Mutations in a minibinder against an alphaproteobacterial signaling protein

The target is a signaling protein from Alphaproteobacteria, or possibly one domain of it: MRTPALIILAAALLGGCFYAEDALVTRRTADFPVIEGAYTHTPYHPDGRAFDRPTWRGEIERNGWAYASNAEEFPHQDTRLRELLPGIYVGQKRSDEHFLFGLVWVYPDGLVTYHNPSCSDLSDAARQTYELEEEMEDGYCQIERWEVLSAVLQTYLAEHDGSPRLDGVYRPVD

The starting design is a helical minibinder of 65 residues: MKELVNALLDMIKDTGGDPDDLAQDPDFVRSVKNAIEYLLENPDEPAYRIMMSRYAAYFRAKAAQ

In silico complex, binder last:
């Protein structure tokens, strides 16, 4: 069974390209910004163009230590959040036997954006500093400690002038 | 601190926003207060740039609506 390679390919469709075997956002460290409510979801293409229409609509609610929806096919079902910087969160989502990490930004009016950095988006110097080795040519890097993940993601943001690629938007409905 | 507030005011004006209206929005004021408190405890250039870029992205998104 070639589980790691298959899971890494699925991860590119569901989240960022940083992963761990164990959760780095635990029940004790999870944060809960007020984002419960009705939303529409519009994903973005890799070239920065938004999809023509929202692909999902539903209620986001807190379920235990994660965010979930009873609406089918919620793209971020059971995602835990942990604040990295004011209003900027690490999102953790389980994918089979791994945990995937991306960035989730929460704005004052309830707008939520998400950004899925690839390990190849880091400079060579940053990858060397954090001793990150890309698995094959897929741009995935394994990170097993929160402190390293936090530092890597802040380095990614600094290298992109705080303006990461946008992968999707959740807009409040009212 | 004064420099951060002035930079935010300039950014609001550059995107067509009204600083007086935003000063009356309690969610926006809380967001700015939290950013200032963070930057006072973590006074480095990358954190400042990240926070400023976050507000720039927010105002660009608001202007596009």
């Amino acid at each position: 069974m070639r589980t790691p390679a298959l899971i890494i390919l699925a991860a590119a469709l569901l989240g960022g390209c940083f992963y761990a075997e164990d959760a780095l956002v635990t029940r004790r460290t999870a944060d809960f910004p007020v984002i419960e409510g009705a939303y529409t979801h519009t994903p973005y293409h890799p070239d920065g163009r938004a999809f023509d229409r929202p692909t999902w609509r539903g209620e986001i609610e807190r379920n235990g230590w994660a965010y979930a929806s009873n609406a089918e096919e919620f793209p971020h079902q059971d995602t835990r959040l942990r604040e990295l910087l004011p209003g900027i969160y690490v999102g953790q989502k389980r994918s089979d036997e791994h945990f995937l990490f991306g960035l989730v930004w929460v704005y004052p009016d309830g707008l939520v954006t998400y950004h899925n950095p690839s390990c190849s988006d880091l400079s060579d110097a940053a990858r060397q500093t954090y001793e990150l080795e890309e698995e094959m040519e897929d741009g995935y890097c394994q990170i097993e400690r929160w402190e390293v993940l936090s530092a890597v993601l802040q380095t990614y943001l600094a290298e992109h002038d705080g303006s990461p690629r946008l992968d999707g938007v959740y807009r409040p409905v009212d | 601190m004064k420099e951060l507030v002035n930079a935010l005011l300039d950014m609001i004006k550059d995107t067509g926003g009204d600083p007086d209206d935003l000063a009356q929005d309690p969610d926006f004021v809380r967001s700015v207060k939290n950013a200032i408190e963070y930057l006072l405890e973590n006074p480095d250039e990358p954190a400042y740039r990240i926070m400023m870029s976050r507000y720039a992205a927010y105002f660009r998104a608001k202007a596009a609506q």

The site on the target includes a nonpolar stretch from Leu85 to Ile88, strands bearing Trp105, Tyr107 and Leu111, and loops at Pro108–Asp109 and Asp161–Ser163. The binder faces it with its third and fourth helices. All structures and binding effects here are computed, not measured. Each candidate is compared with the baseline, the best design so far.

What does A35S + R54P do to the starting design? Predicted binding is weaker. The binder's Ala35, in helix 3, only grazes target Pro86, while its Arg54, in helix 4, lies against target Gly87, Ile88, Trp105 and Tyr107 and hydrogen-bonds to the Val106 backbone. The candidate cannot be placed reliably. Proline probably sacrifices those contacts and distorts the helix, though this pair does not separate the mutations.

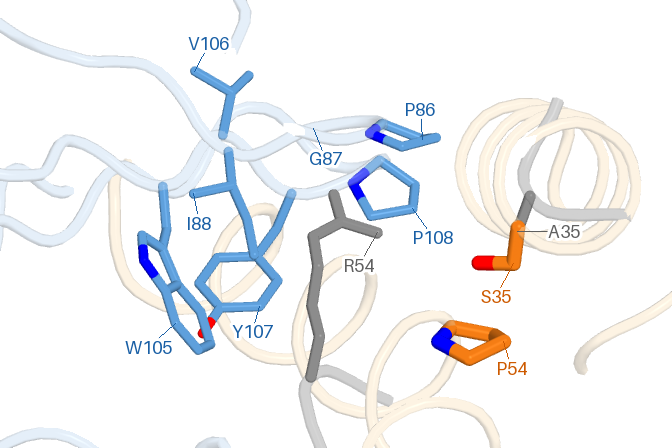
A35S + R54P overlaid on the baseline pose near target Pro86 and Trp105, with old side chains gray, new ones orange and target residues blue. Dashes in these pictures mark polar contacts in a single prediction; the discussion ignores those that don't recur across predictions.

How does S53V, in helix 4, fare? It is predicted to bind worse. The binder's Ser53 rests against target Gly162, and with valine no dependable pose emerges. A branched side chain may fit poorly so near the loop's backbone.

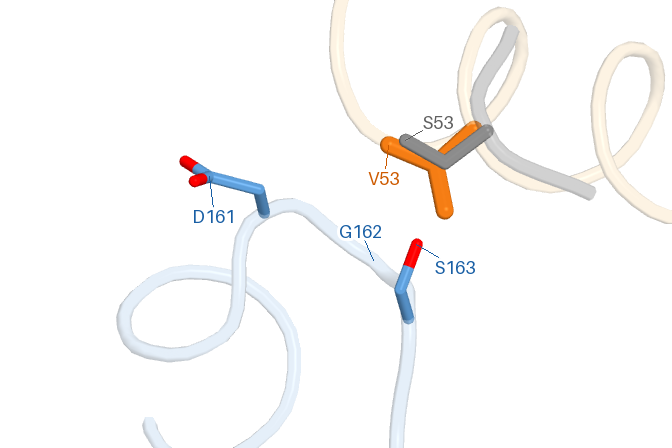
S53V overlaid on the baseline pose beside target Asp161, Gly162 and Ser163.

What about A61Y, farther along that helix? Predicted affinity is much higher, and this becomes the baseline. Alanine scarcely reaches target Leu111, whereas tyrosine packs against Tyr107, Leu111, Thr113 and Leu166. The ring appears to cover a largely nonpolar patch that a methyl group leaves open.

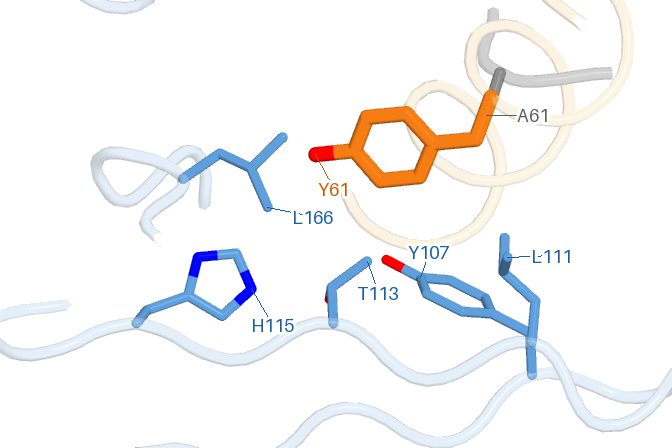
A61Y with target Tyr107, Leu111, Thr113 and Leu166.

With Tyr61 in the binder, what follows from Y58H? The modelled interaction gets much weaker. The binder's Tyr58 spans target Tyr107, Pro108 and Asp109. Histidine gains a hydrogen bond to Asp109 but leaves Pro108, suggesting that the polar contact cannot replace the larger ring's packing.

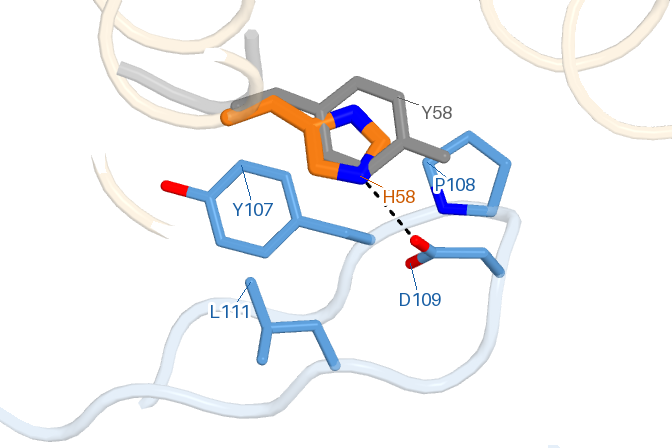
Y58H with target Tyr107, Pro108 and Asp109.

How does the binder respond to Q65R at its C-terminus? Predicted binding is about the same, so the baseline keeps Gln65. Glutamine touches target Arg171, while the new arginine finds no lasting partner. That terminal contact seems to contribute little.

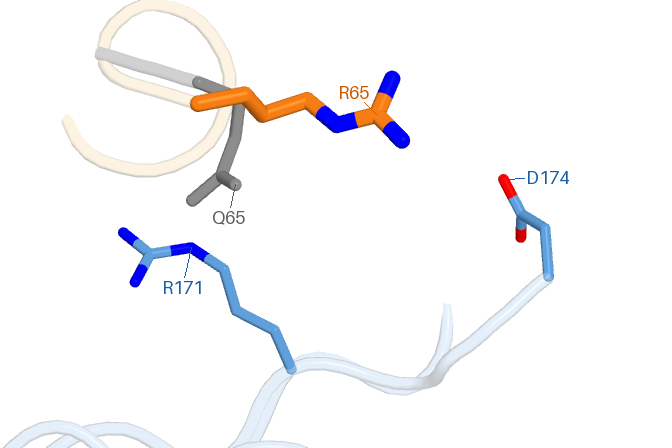
Q65R with target Arg171 and Asp174.

What is the effect of R54M? It is computed to be strongly unfavorable, with no trustworthy pose. Methionine is long and flexible, but its side chain cannot donate arginine's hydrogen bond to target Val106. It also lacks the positive charge that may suit the target's aromatic Trp105 and Tyr107.

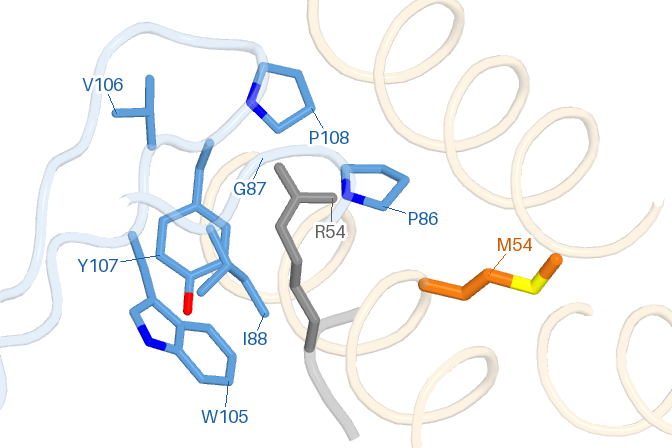
R54M overlaid on the baseline pose near target Trp105, Val106 and Tyr107.

Where does Y58K lead? Predicted affinity is far lower. Lysine could in principle pair with target Asp109, but no reliable complex supports that. Losing the flat ring against target Tyr107 and Pro108 is a plausible cause.

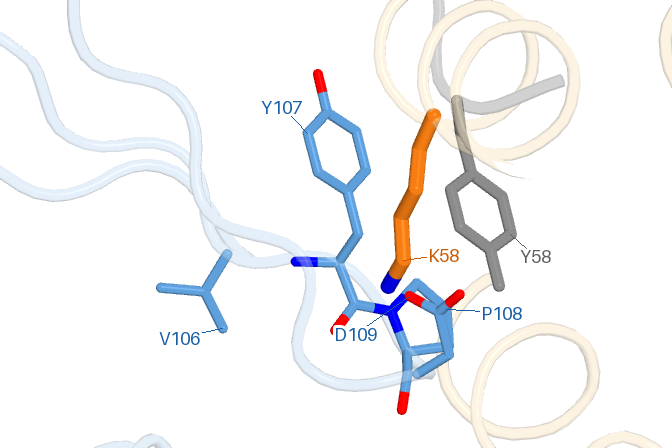
Y58K overlaid on the baseline pose near target Tyr107, Pro108 and Asp109.

How does R54L compare with the baseline? It is predicted to bind much worse, and its placement is uncertain. Leucine might seem suited to target Ile88 and Trp105, but it has neither arginine's reach nor its hydrogen-bonding tip. As with methionine, hydrophobicity alone appears insufficient.

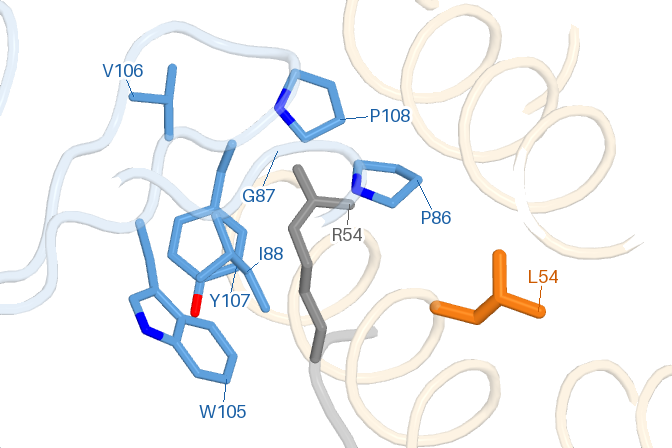
R54L overlaid on the baseline pose near target Ile88, Trp105 and Tyr107.

What happens with A35Y, in helix 3? Predicted binding is much weaker. The binder's Ala35 sits just within reach of target Pro86, and the tyrosine candidate has no well-defined pose. There may be no room for a ring here, so a light contact need not signal an empty pocket.

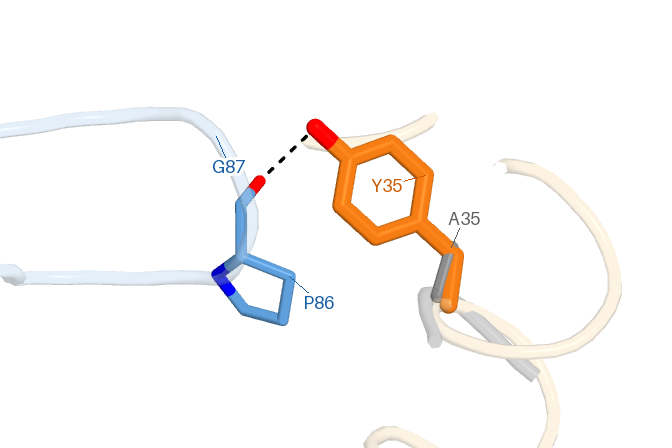
A35Y with target Pro86 and Gly87.

And A47V, early in helix 4? The modelled interaction gets stronger, and Val47 joins the baseline. Alanine has no consistent partner, but valine reaches target Leu85, plausibly extending the hydrophobic interface. Meanwhile, binder Lys62 loses its salt bridge to target Asp109, and binder Gln65 leaves target Arg171, so neither contact seems essential.

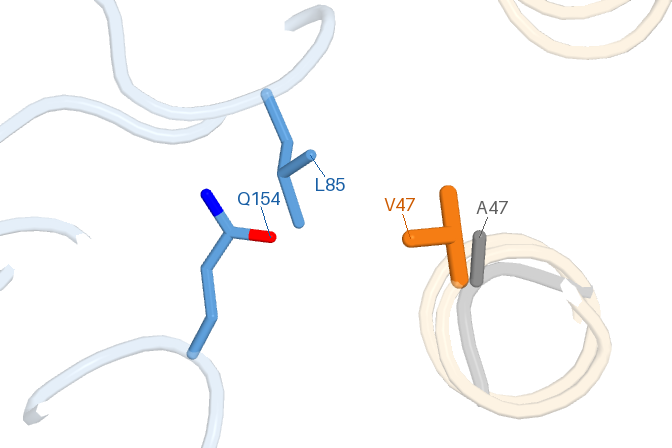
A47V with target Leu85 and Gln154.

What comes of S31G + S53T? The pair is computed to be very unfavorable and yields no convincing pose. The binder's Ser31 only brushes target Pro108, but its Ser53 now hydrogen-bonds to target Ser163 and the backbone of Asp161 and Gly162. Threonine keeps a hydroxyl yet branches like valine and may crowd this loop, while glycine may loosen helix 3. Either could be responsible.

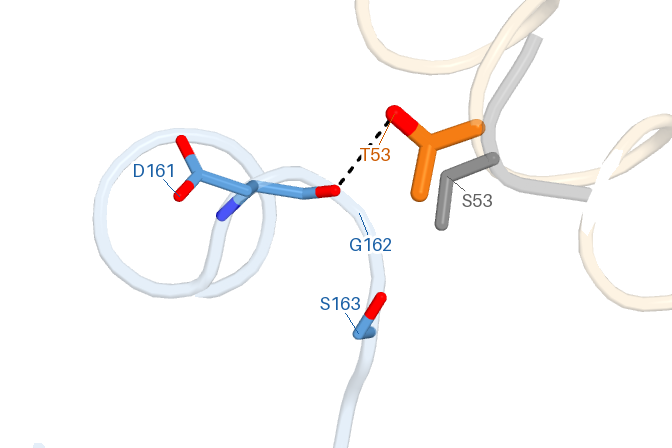
S53T with target Asp161, Gly162 and Ser163.

How does M51F + R54W turn out? Predicted affinity is much lower. The binder's Met51 lies against target Leu85, Pro86 and Ile88, one helical turn from binder Arg54. Two bulky rings may overfill this region, but without a reliable pose their separate effects are unknown.

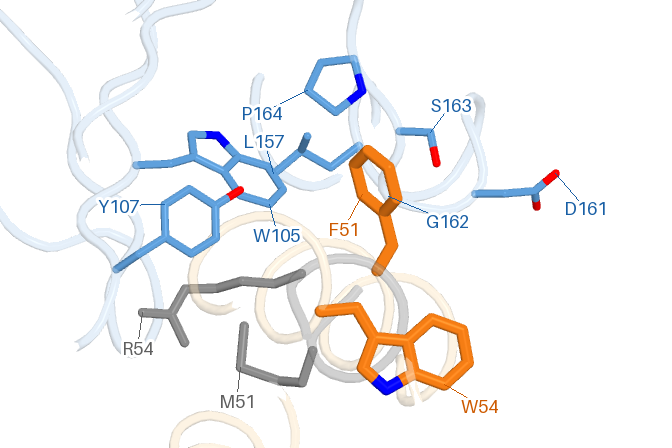
M51F + R54W overlaid on the baseline pose near target Trp105, Tyr107 and Leu157.

What does A35S do alone? Predicted binding is essentially unchanged, and the baseline retains Ala35. Serine skims target Pro86 just as alanine does, although binder Met51 loses touch with target Ile88. Either small residue seems acceptable, which points to proline as the likely problem in A35S + R54P.

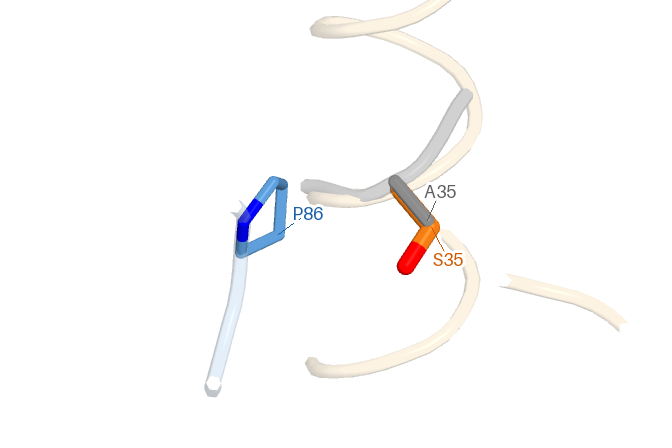
A35S with target Pro86.

How does Y58M affect the complex? The modelled interaction gets far weaker. Methionine keeps contact with target Tyr107 and Pro108 but not Asp109. Gains elsewhere, including the restored salt bridge from binder Lys62 to target Asp109, do not compensate. Together with histidine and lysine, this suggests that the surface favors tyrosine's broad ring and full span.

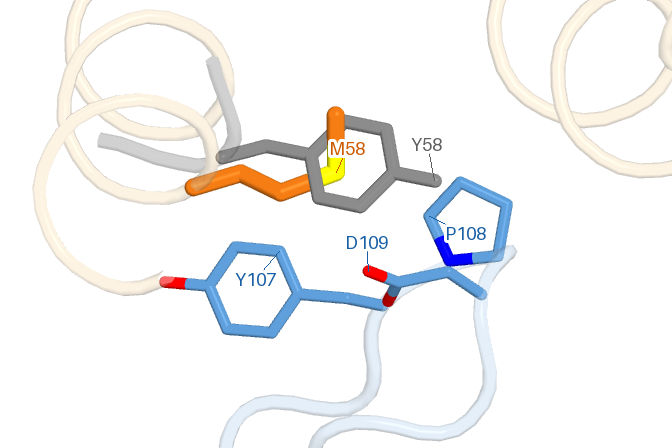
Y58M with target Tyr107, Pro108 and Asp109.

What results from M51L + Y61W? This candidate is predicted to bind better, and both mutations enter the baseline. The binder's Leu51 touches only target Pro86, giving up Leu85 and Ile88. Its Trp61 keeps all of tyrosine's partners and adds target Val169. Wider coverage by the indole ring could explain the gain, but neither mutation is tested alone.

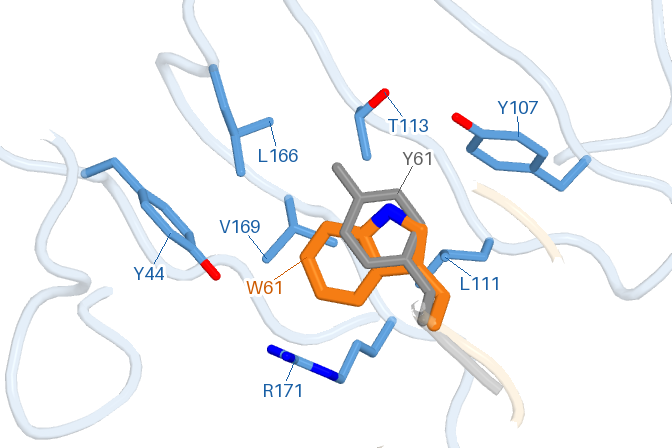
Y61W with target Tyr107, Leu111, Thr113, Leu166 and Val169.

From there, what does L51D + R54Y give? Predicted binding is far weaker, and the pose is unresolved. Aspartate would put a charge beside the target's nonpolar Pro86, while tyrosine is unlikely to reproduce arginine's hydrogen bond to target Val106. Both may contribute.

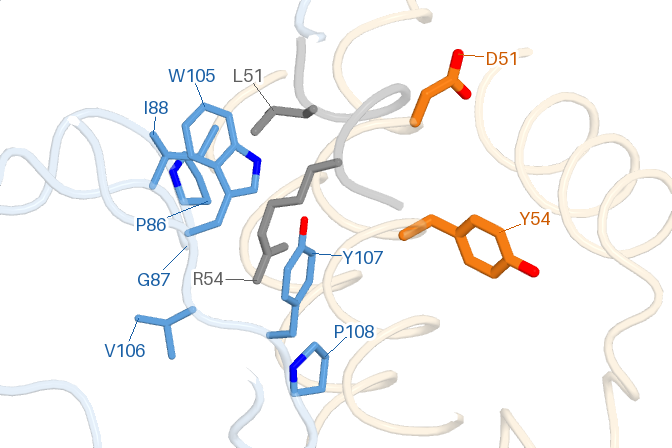
L51D + R54Y overlaid on the baseline pose near target Pro86, Trp105 and Val106.

How does Y38R, in helix 3, perform? It is computed to be highly unfavorable. The binder's Tyr38 covers target Leu85 and Pro86, whereas arginine hydrogen-bonds to target Gln154. Other contacts shift too: binder Leu51 leaves target Pro86, and binder Arg30 forms a salt bridge with target Glu83, which also lies close to the binder's like-charged Asp27. The new polar contacts apparently cannot repay the lost packing.

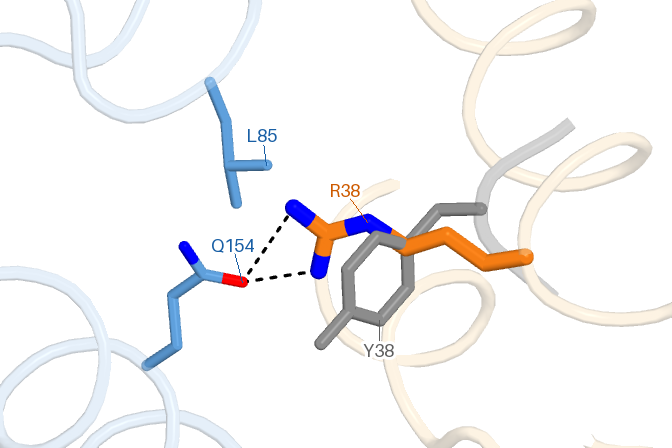
Y38R near target Leu85 and Gln154, with the baseline binder overlaid on the new pose.

What about N34T + I50F? Predicted affinity is sharply lower, with no dependable placement. The binder's Asn34 hardly meets target Pro86, while its Ile50 nestles among target Leu85, Leu157, Ala158 and Gly162. Phenylalanine may be too large for that niche, though an effect of threonine on helix 3 cannot be excluded.

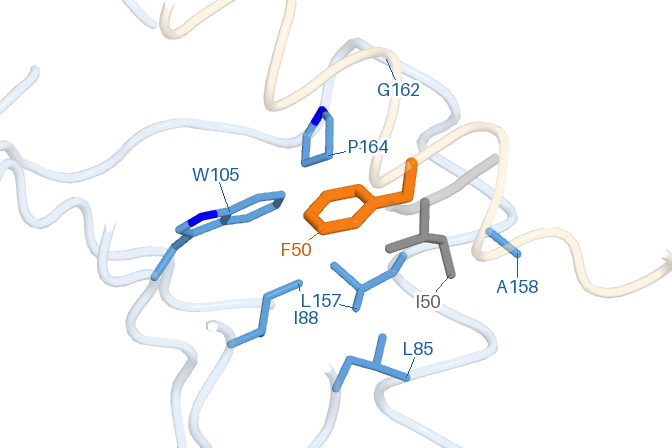
I50F with target Leu85, Leu157, Ala158 and Gly162.

What does A57P do? The candidate is predicted to bind far worse and cannot be positioned with confidence. The binder's Ala57 has only a glancing contact with target Tyr107, too little to explain the loss. Proline probably disrupts helix 4 between the binder's Arg54 and Tyr58.

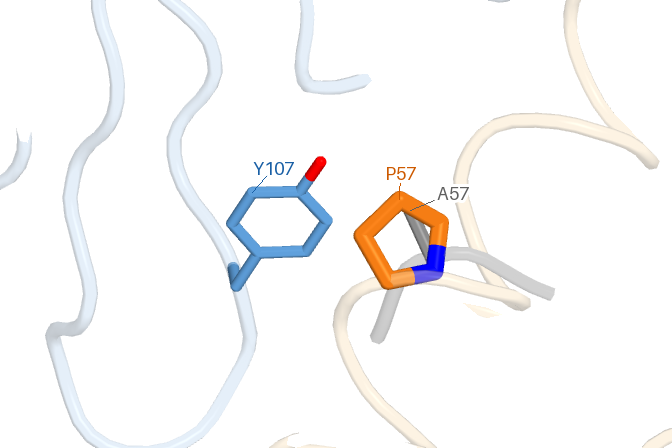
A57P with target Tyr107.

The best design overall carries A47V + M51L + A61W, with a confidently modelled interface and much stronger predicted binding than the start: MKELVNALLDMIKDTGGDPDDLAQDPDFVRSVKNAIEYLLENPDEPVYRILMSRYAAYFRWKAAQ

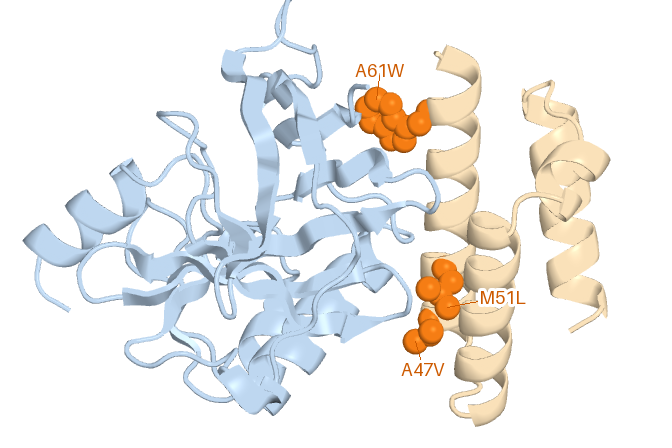
The final complex, with the target pale blue, the binder pale orange and side chains that differ from the start as orange spheres.

Against this target, the predictions favor an unbroken fourth helix presenting Arg54, Tyr58 and a large aromatic residue at position 61. Arginine lies along target Trp105 and Tyr107 and bonds to the Val106 backbone, and tyrosine spans target Tyr107 to Asp109. No replacement tried matches either. At binder position 61, tyrosine or tryptophan covers the patch around target Leu111 and Leu166, with tryptophan ranking best when accompanied by binder Leu51.

Around target Leu85 and Pro86, the predictions favor nonpolar packing from the binder's Tyr38, Val47, Ile50 and Leu51 or Met51. They favor small binder residues where space appears tight: serine at 53, beside target Gly162, and alanine or serine at 35. They disfavor proline in helix 4, a ring at 35, branching at 53, and trading aromatic packing at 38 or 58 for a charge or a hydrogen bond.